Target, a PduT-like ethanolamine utilization protein from Peptoniphilus: MNKSFILIEFNQISKSYEILNNILLNYPVKIFLSKNICPGRILFILEGFDSDLISINIFCKDNHVNSDLVLNISKDIIKIINKNPSFKNFSSLFVLESKNSITAIKAADICNKYSNINLLKIQINLGLFGKGLFFAQGELSSTKQCSKLISKFFNENDIINTSIIERPTQELLKII

Starting design, a 72-residue minibinder: QDESLKTIVKVILEQFAQLQKELEFVLEFLPGDENGPEHIAEIFRQFAITAAVGVREMRKYRRRARRRRHHH

Modelled complex:
């Protein structure tokens, strides 16, 4: 059974604890991840039932909090947030760079659901200054399908760039 | 105050729009995929849950509005 998450990002860290506690008091959700991100932001990922998460999203938007839902998320995404890649034998590499961390996580989920790829890495650390990165490999048709998914599902203003790299060198793969 | 009503409707409509895009993608680009029917069924499940939440949130909003009127 797949899990569902809500991604919540705050610019005011002190306020974030007030709002998060209110959510935890009113909904049976669990904190999957709490991570400081640049500049001076905090990201929470909460796991729960779809109906509760949709209600939490409404609550967040009513309080002018940046939040997004990822329902029925792939187990693979849970495993690769800020972790080292496990490579398979594919001919093409897909790289997405986004203006914010939430977009990278959502992009990885959509691509993993609807394209035959191997997720390599989702990177949302402090060195990225609030940006997100997502890396995947697949055959060329699959990485091209990722590009199509990105253009269809995401606002151009949220995506800095996407790249498809055919036959990436071993030296390149070592630094991912 | 009417902003809370607009927010509930806006969030629900945005979720429906996302689900519609996913459904259209599966139908256009994944016909014959062995997981196609499972993807479609899951998308419909999410439509149903989203609609049910919309109803529940509207009922909560109406109760709150009635309480405000009764405090005069």
């Amino acid at each position: 059974m797949n899990k569902s998450f809500i991604l919540i990002e705050f610019n005011q860290i002190s306020k974030s604890y007030e709002i998060l506690n209110n959510i935890l008091l009113n909904y049976p959700v669990k904190i999957f991840l709490s991570k400081n991100i640049c500049p001076g932001r905090i990201l929470f990922i909460l796991e729960g039932f779809d109906s509760d998460l949709i209600s939490i999203n409404i609550f967040c938007k009513d309080n002018h909090v940046n939040s997004d839902l990822v329902l029925n998320i792939s187990k693979d995404i849970i495993k690769i947030i800020n972790k080292n890649p496990s490579f398979k034998n594919f001919s093409s590499l897909f790289v997405l760079e986004s203006k914010n961390s939430i977009t990278a996580i959502k992009a990885a989920d959509i691509c993993n659901k609807y394209s035959n790829i191997n997720l390599l890495k989702i990177q949302i650390n402090l060195g990225l200054f609030g940006k997100g990165l997502f890396f995947a490999q697949g055959e060329l048709s699959s990485t091209k399908q990722c590009s199509k998914l990105i253009s269809k599902f995401f606002n151009e203003n949220d995506i800095i760039n996407t790249s498809i790299i055919e036959r990436p060198t071993q030296e390149l793969l070592k630094i991912i | 105050q009417d902003e809370s009503l607009k927010t509930i409707v806006k969030v629900i409509l945005e979720q429906f729009a996302q689900l519609q895009k996913e459904l259209e993608f599966v139908l256009e680009f994944l016909p014959g995929d062995e997981n196609g029917p499972e993807h479609i069924a899951e998308i419909f499940r999410q439509f149903a849950i989203t609609a049910a939440v919309g109803v529940r949130e509207m009922r909560k909003y109406r109760r709150r509005a009635r309480r405000r009127r009764h405090h005069h």

The binder lays two helices across a mostly helical site. Its first helix runs from the target's Ile58, Lys61 and Asp62 to a largely hydrophobic patch around Ile110, Tyr114 and Phe153. Its second crosses the target's Asp50, Ser51, Ser55, Leu71 and Asn72. All structures and binding outcomes here are computational predictions, and none has been measured. Each mutant is built on and compared with the working design, the best so far.

Binder Gln18 rests against target Phe153, and binder Thr50 grazes target Ile54. What do Q18F and T50V do?

Result: The pair is predicted to weaken binding. Phe18 reaches the target's Lys106 and Ile110 as well as Phe153, while Val50 still only grazes Ile54. Binder His39 loses a backbone hydrogen bond to target Lys113, which may offset the added packing.

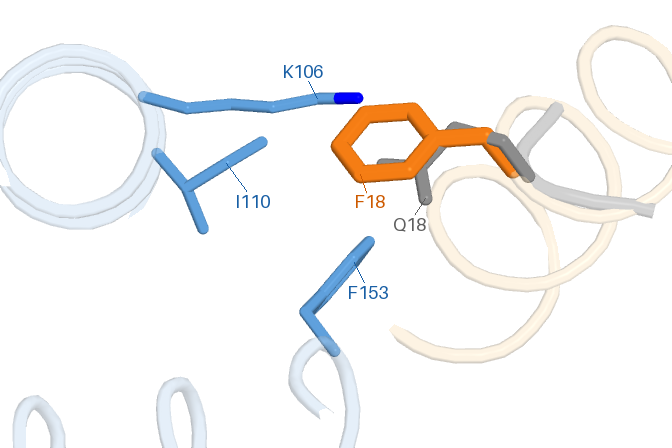
Q18F beside target Lys106, Ile110 and Phe153, with the old side chain gray, the new one orange and target residues blue. Here and below, any dashes link polar atoms that lie close in one sampled model; a bond that most other predictions lack is treated as absent in the text.

Binder Gln15 brushes target Leu69 and Leu71, and binder Phe29 leans on target Lys148. How do Q15R and F29Y fare?

Result: Predicted binding is about the same, so neither is kept. Both new residues have the same partners as before, suggesting that the added charge and hydroxyl find little to do.

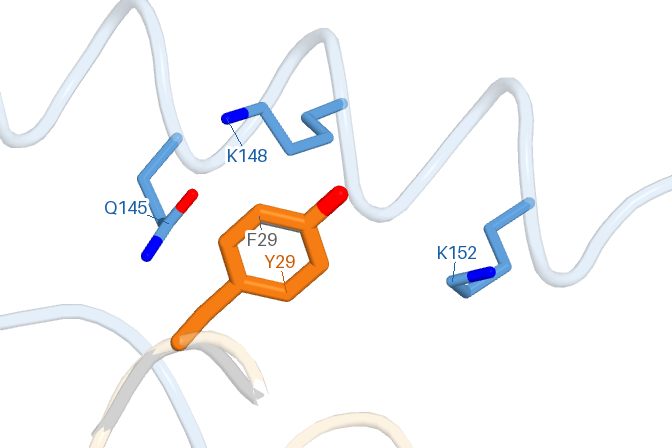
F29Y with target Gln145, Lys148 and Lys152.

Binder Arg56 hydrogen-bonds to the target's Ser55 and Ser51 backbone, while binder Glu57 bonds to Ser55 and touches Ile58. What follows from R56V and E57L?

Result: This mutant is expected to be a weaker binder. Val56 finds no lasting partner, and Leu57 shifts to target Ile54. Neither side chain can hydrogen-bond, which probably suits the serines poorly.

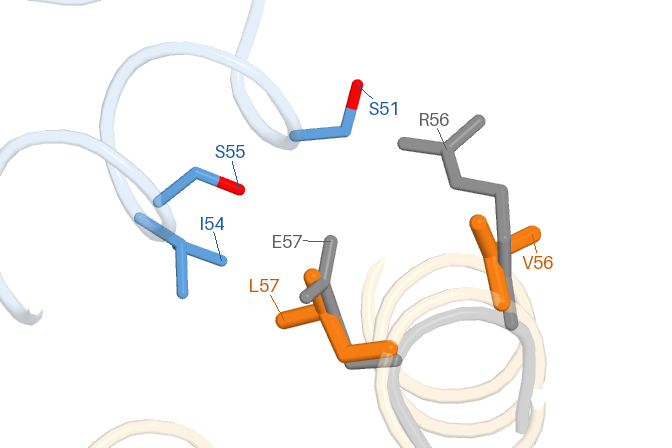
R56V and E57L near target Ser51, Ile54 and Ser55, with the old binder laid onto the new pose.

Binder Glu22 touches target Ile110, Tyr114 and Phe153 and hydrogen-bonds to the tyrosine. What if E22V is combined with R56N, at the arginine that bonds to both serines?

Result: The combination is predicted to weaken binding greatly. Val22 keeps the aromatic contacts but loses Ile110 and the hydrogen bond, and Asn56 makes no stable contact. Both may be too short.

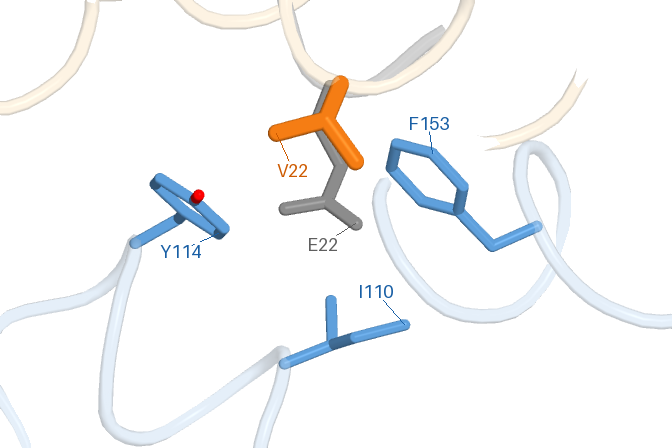
E22V with target Ile110, Tyr114 and Phe153.

Binder Phe25 nestles among target Tyr114, Gln145, Lys148, Leu149, Lys152 and Phe153. What is the effect of F25Y with T50I, at the threonine beside target Ile54?

Result: Weaker binding is expected. Tyr25 hydrogen-bonds to Gln145 but leaves Lys152, and Ile50 meets target Leu71. Binder His39 loses its hydrogen bond and binder Glu42 leaves target Asn72, so the added bulk may unsettle the second helix.

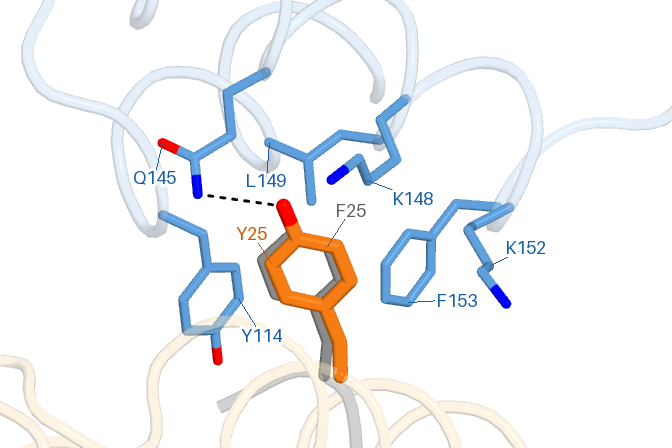
F25Y among target Tyr114, Gln145, Lys148, Leu149, Lys152 and Phe153.

Binder Gln15 skims target Leu69 and Leu71, and binder Glu57 engages target Ser55 and Ile58. What about Q15L with E57W?

Result: These mutations are predicted to weaken binding. Leu15 settles against target Ile54 and Leu69, and Trp57 keeps both of the glutamate's partners, hydrogen bond included. Binder His39 again loses its bond, but the local contacts do not explain the decline.

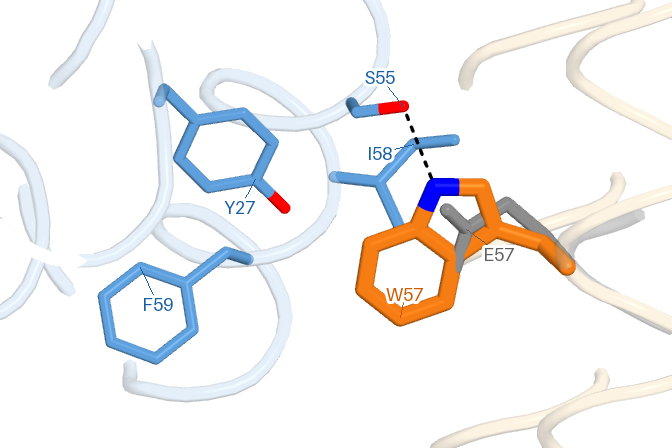
E57W with target Tyr27, Ser55, Ile58 and Phe59.

Binder Glu3 has no stable partner, and binder Gln18 touches target Phe153. How does E3Q with Q18F compare?

Result: The mutant is expected to be a stronger binder and becomes the working design. Phe18 again spans target Lys106, Ile110 and Phe153. Gln3 brushes target Asp62, which gains a hydrogen bond from binder Thr7. Covering hydrophobic surface and removing a negative charge near an aspartate could both help. Since Q18F fared worse alongside T50V, its companion mutation evidently matters.

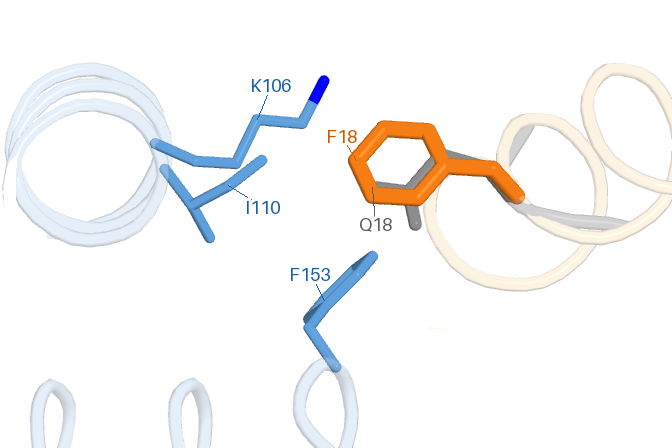
Q18F with target Lys106, Ile110 and Phe153.

Binder Ser4 now only grazes target Asp62, while binder Glu22 bonds to target Tyr114 and touches Phe153. What do S4L and E22Q bring?

Result: Together they are predicted to strengthen binding, and both join the working design. Leu4 lies against Asp62. Gln22 keeps the hydrogen bond and regains target Ile110, and binder Phe25 and Phe29 pick up target Lys148. A neutral amide may be easier to bury than a carboxylate, though the two mutations' contributions cannot be separated.

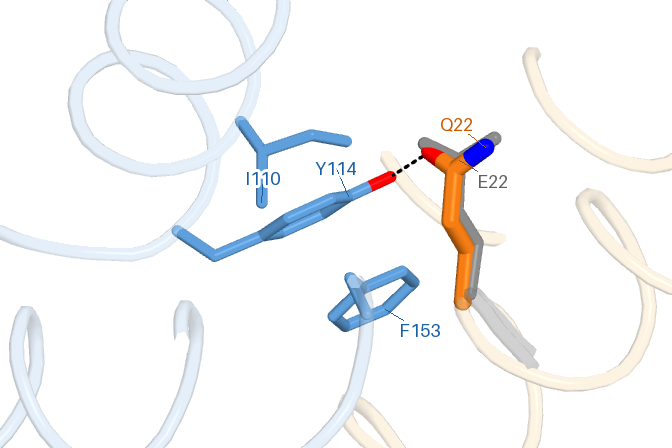
E22Q with target Ile110, Tyr114 and Phe153.

Binder Gln22 bridges target Ile110, Tyr114 and Phe153, and binder Glu57 holds target Ser55 and Ile58. What happens with Q22N and E57A?

Result: The shorter side chains are predicted to weaken binding. Asn22 still bonds to Tyr114 but misses Ile110. Ala57 scarcely reaches Ile58, and binder Arg56 loses its bond to target Ser51. Lost reach is a plausible cause.

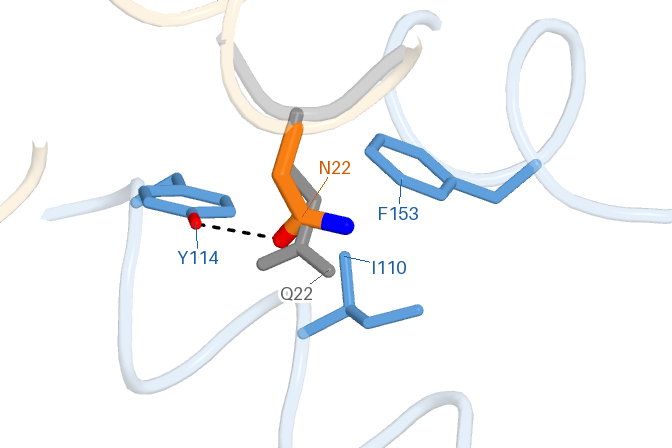
Q22N with target Ile110, Tyr114 and Phe153.

Binder Phe25 fills the patch around target Tyr114 and Phe153, and binder Glu57 bonds to target Ser55. Where do F25W and E57P lead?

Result: A much weaker binder is expected. Trp25 loses Phe153, Pro57 has no lasting contact, and binder Arg56 lets go of target Ser51. Proline lacks the backbone NH that a helix needs, so it may distort the second helix.

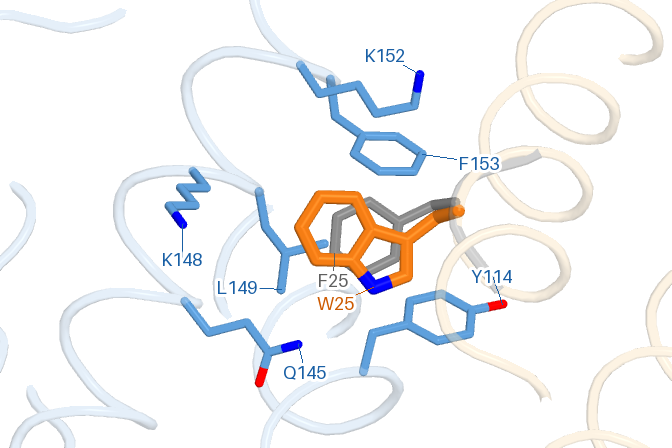
F25W among target Tyr114, Gln145, Lys148, Leu149, Lys152 and Phe153.

Binder Arg45 forms a salt bridge with target Asp50, and binder Gln22 bonds to target Tyr114. How does R45M with Q22V perform?

Result: Predicted binding falls sharply. Met45 finds no partner, and Val22 again gives up the hydrogen bond and target Ile110. Losing a polar anchor on each helix probably accounts for this.

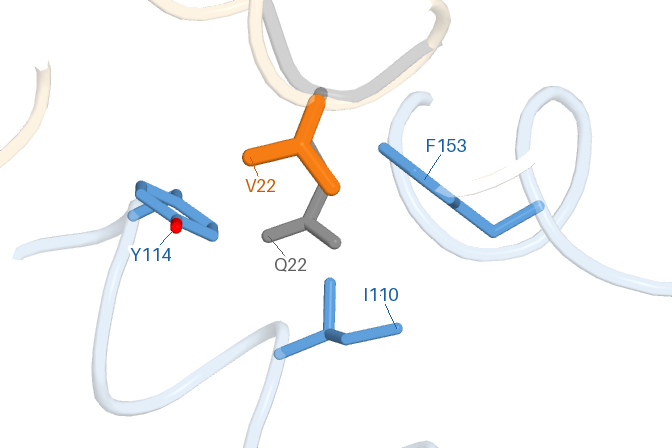
Q22V with target Ile110, Tyr114 and Phe153.

Binder Gln3 lightly touches target Asp62, and binder Phe25 sits between target Tyr114 and Phe153. What comes of Q3N with F25W?

Result: Binding is predicted to be essentially unchanged, and the working design stays. Asn3 has no stable contact, while Trp25 here retains all of the phenylalanine's partners. The patch seems able to take tryptophan, which points to proline as the main problem in the earlier pairing.

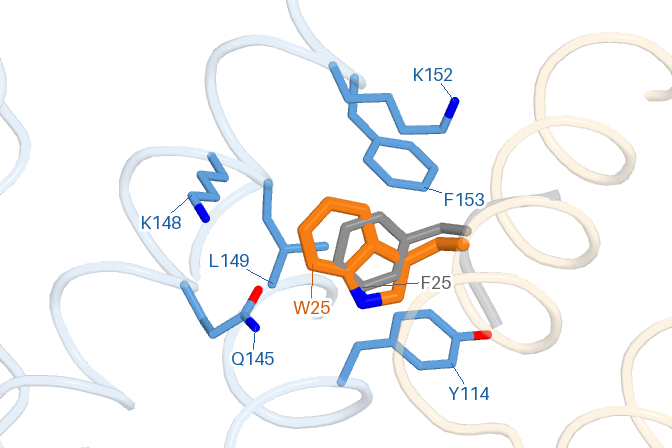
F25W with target Tyr114, Gln145, Lys148, Leu149, Lys152 and Phe153.

Binder Arg45 pairs with target Asp50, and binder Ile49 covers target Asp50 and Ser51. What do R45N and I49Q change?

Result: They are predicted to weaken binding severely. Neither new residue holds the target, and binder Gln46 slips off target Leu71. The second helix likely depends on this charge pair, the adjacent packing, or both.

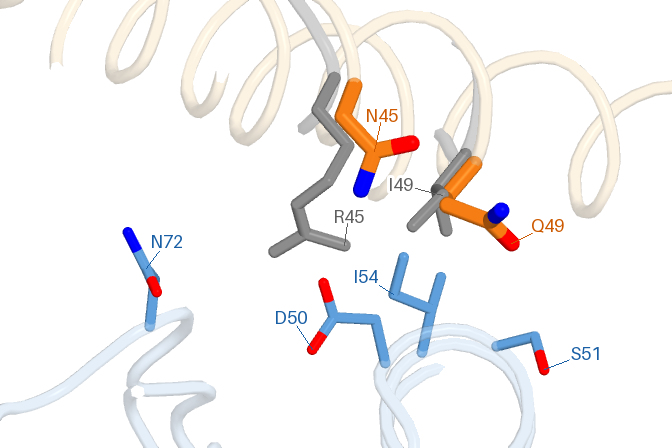
R45N and I49Q near target Asp50, Ser51, Ile54 and Asn72.

Binder Glu42 bonds to target Asn72 but lies near the like charge of target Asp50, and binder Glu57 bonds to target Ser55. What is the outcome of E42D with E57K?

Result: This is expected to be a far weaker binder. Asp42 keeps Asn72 and avoids the close charge. Lys57 touches Ser55 and Ile58 without a hydrogen bond, and binder Arg56 loses target Ser51. Reversing the charge beside that arginine may disturb it.

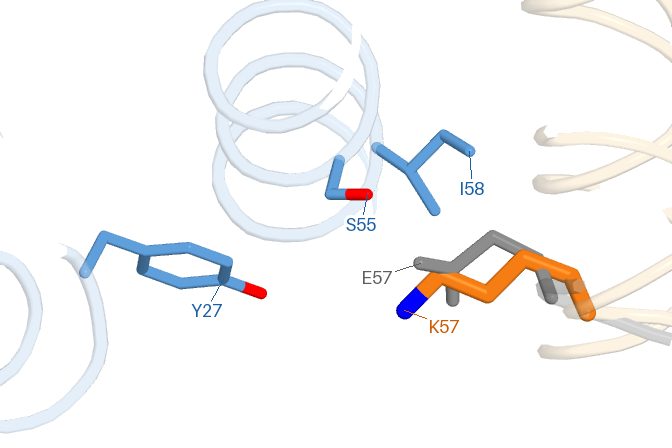
E57K with target Tyr27, Ser55 and Ile58.

Binder Gln3 skims target Asp62, and binder Ile43 skims target Tyr114. What about Q3Y and I43R?

Result: The pair is predicted to weaken binding. Tyr3 lies against Asp62 and hydrogen-bonds to target His64. Arg43 bonds to Tyr114 but sits near target Lys113, and binder Phe25 and Phe29 leave target Lys148. Repulsion and lost packing may outweigh the new bonds.

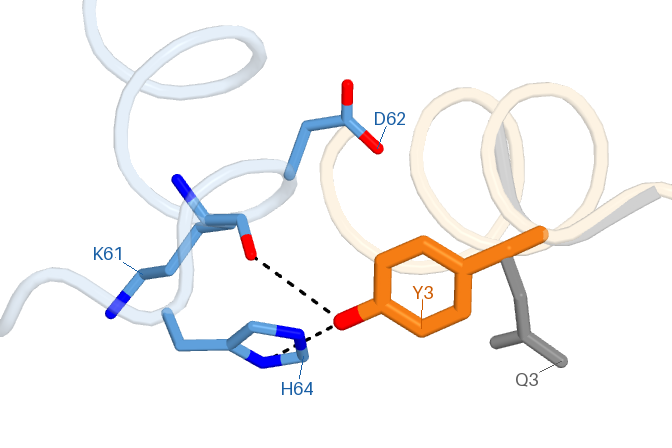
Q3Y with target Lys61, Asp62 and His64.

The best design overall carries E3Q, S4L, Q18F and E22Q. It is expected to be a much stronger binder than the starting design, and its interface is predicted with confidence.

Final sequence: QDQLLKTIVKVILEQFAFLQKQLEFVLEFLPGDENGPEHIAEIFRQFAITAAVGVREMRKYRRRARRRRHHH

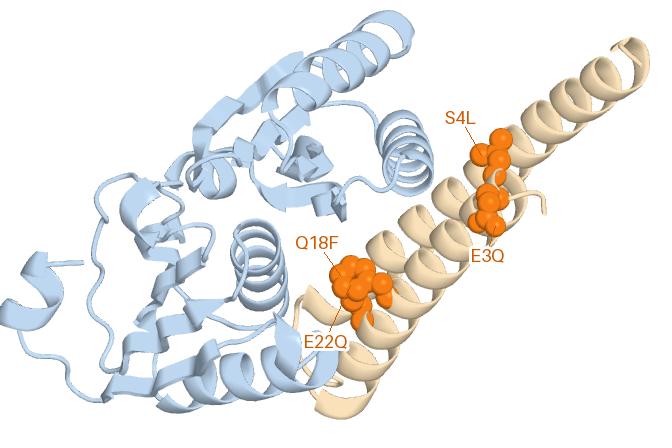
The final complex, with the target pale blue, the binder pale orange and the side chains that differ from the start as orange spheres.

With every mutation made in a pair, preferences at single positions remain inferences. On the binder's first helix, the predictions favor Phe18 and Phe25 over the target's Ile110, Tyr114 and Phe153 patch, with tryptophan tolerated at 25. Between them, position 22 appears to need glutamine's length and hydrogen bond. Near target Asp62, they favor neutral Gln3 and Leu4.

On the binder's second helix, they favor keeping Arg45 and Ile49 against target Asp50 and Ser51, Arg56 and Glu57 at the target's serines, and His39 bonded to the target's Lys113 backbone. They disfavor shortening binder positions 22, 45 or 56, replacing Glu57 (especially with proline or lysine), putting valine or isoleucine at binder position 50, and placing a positive charge beside target Lys113.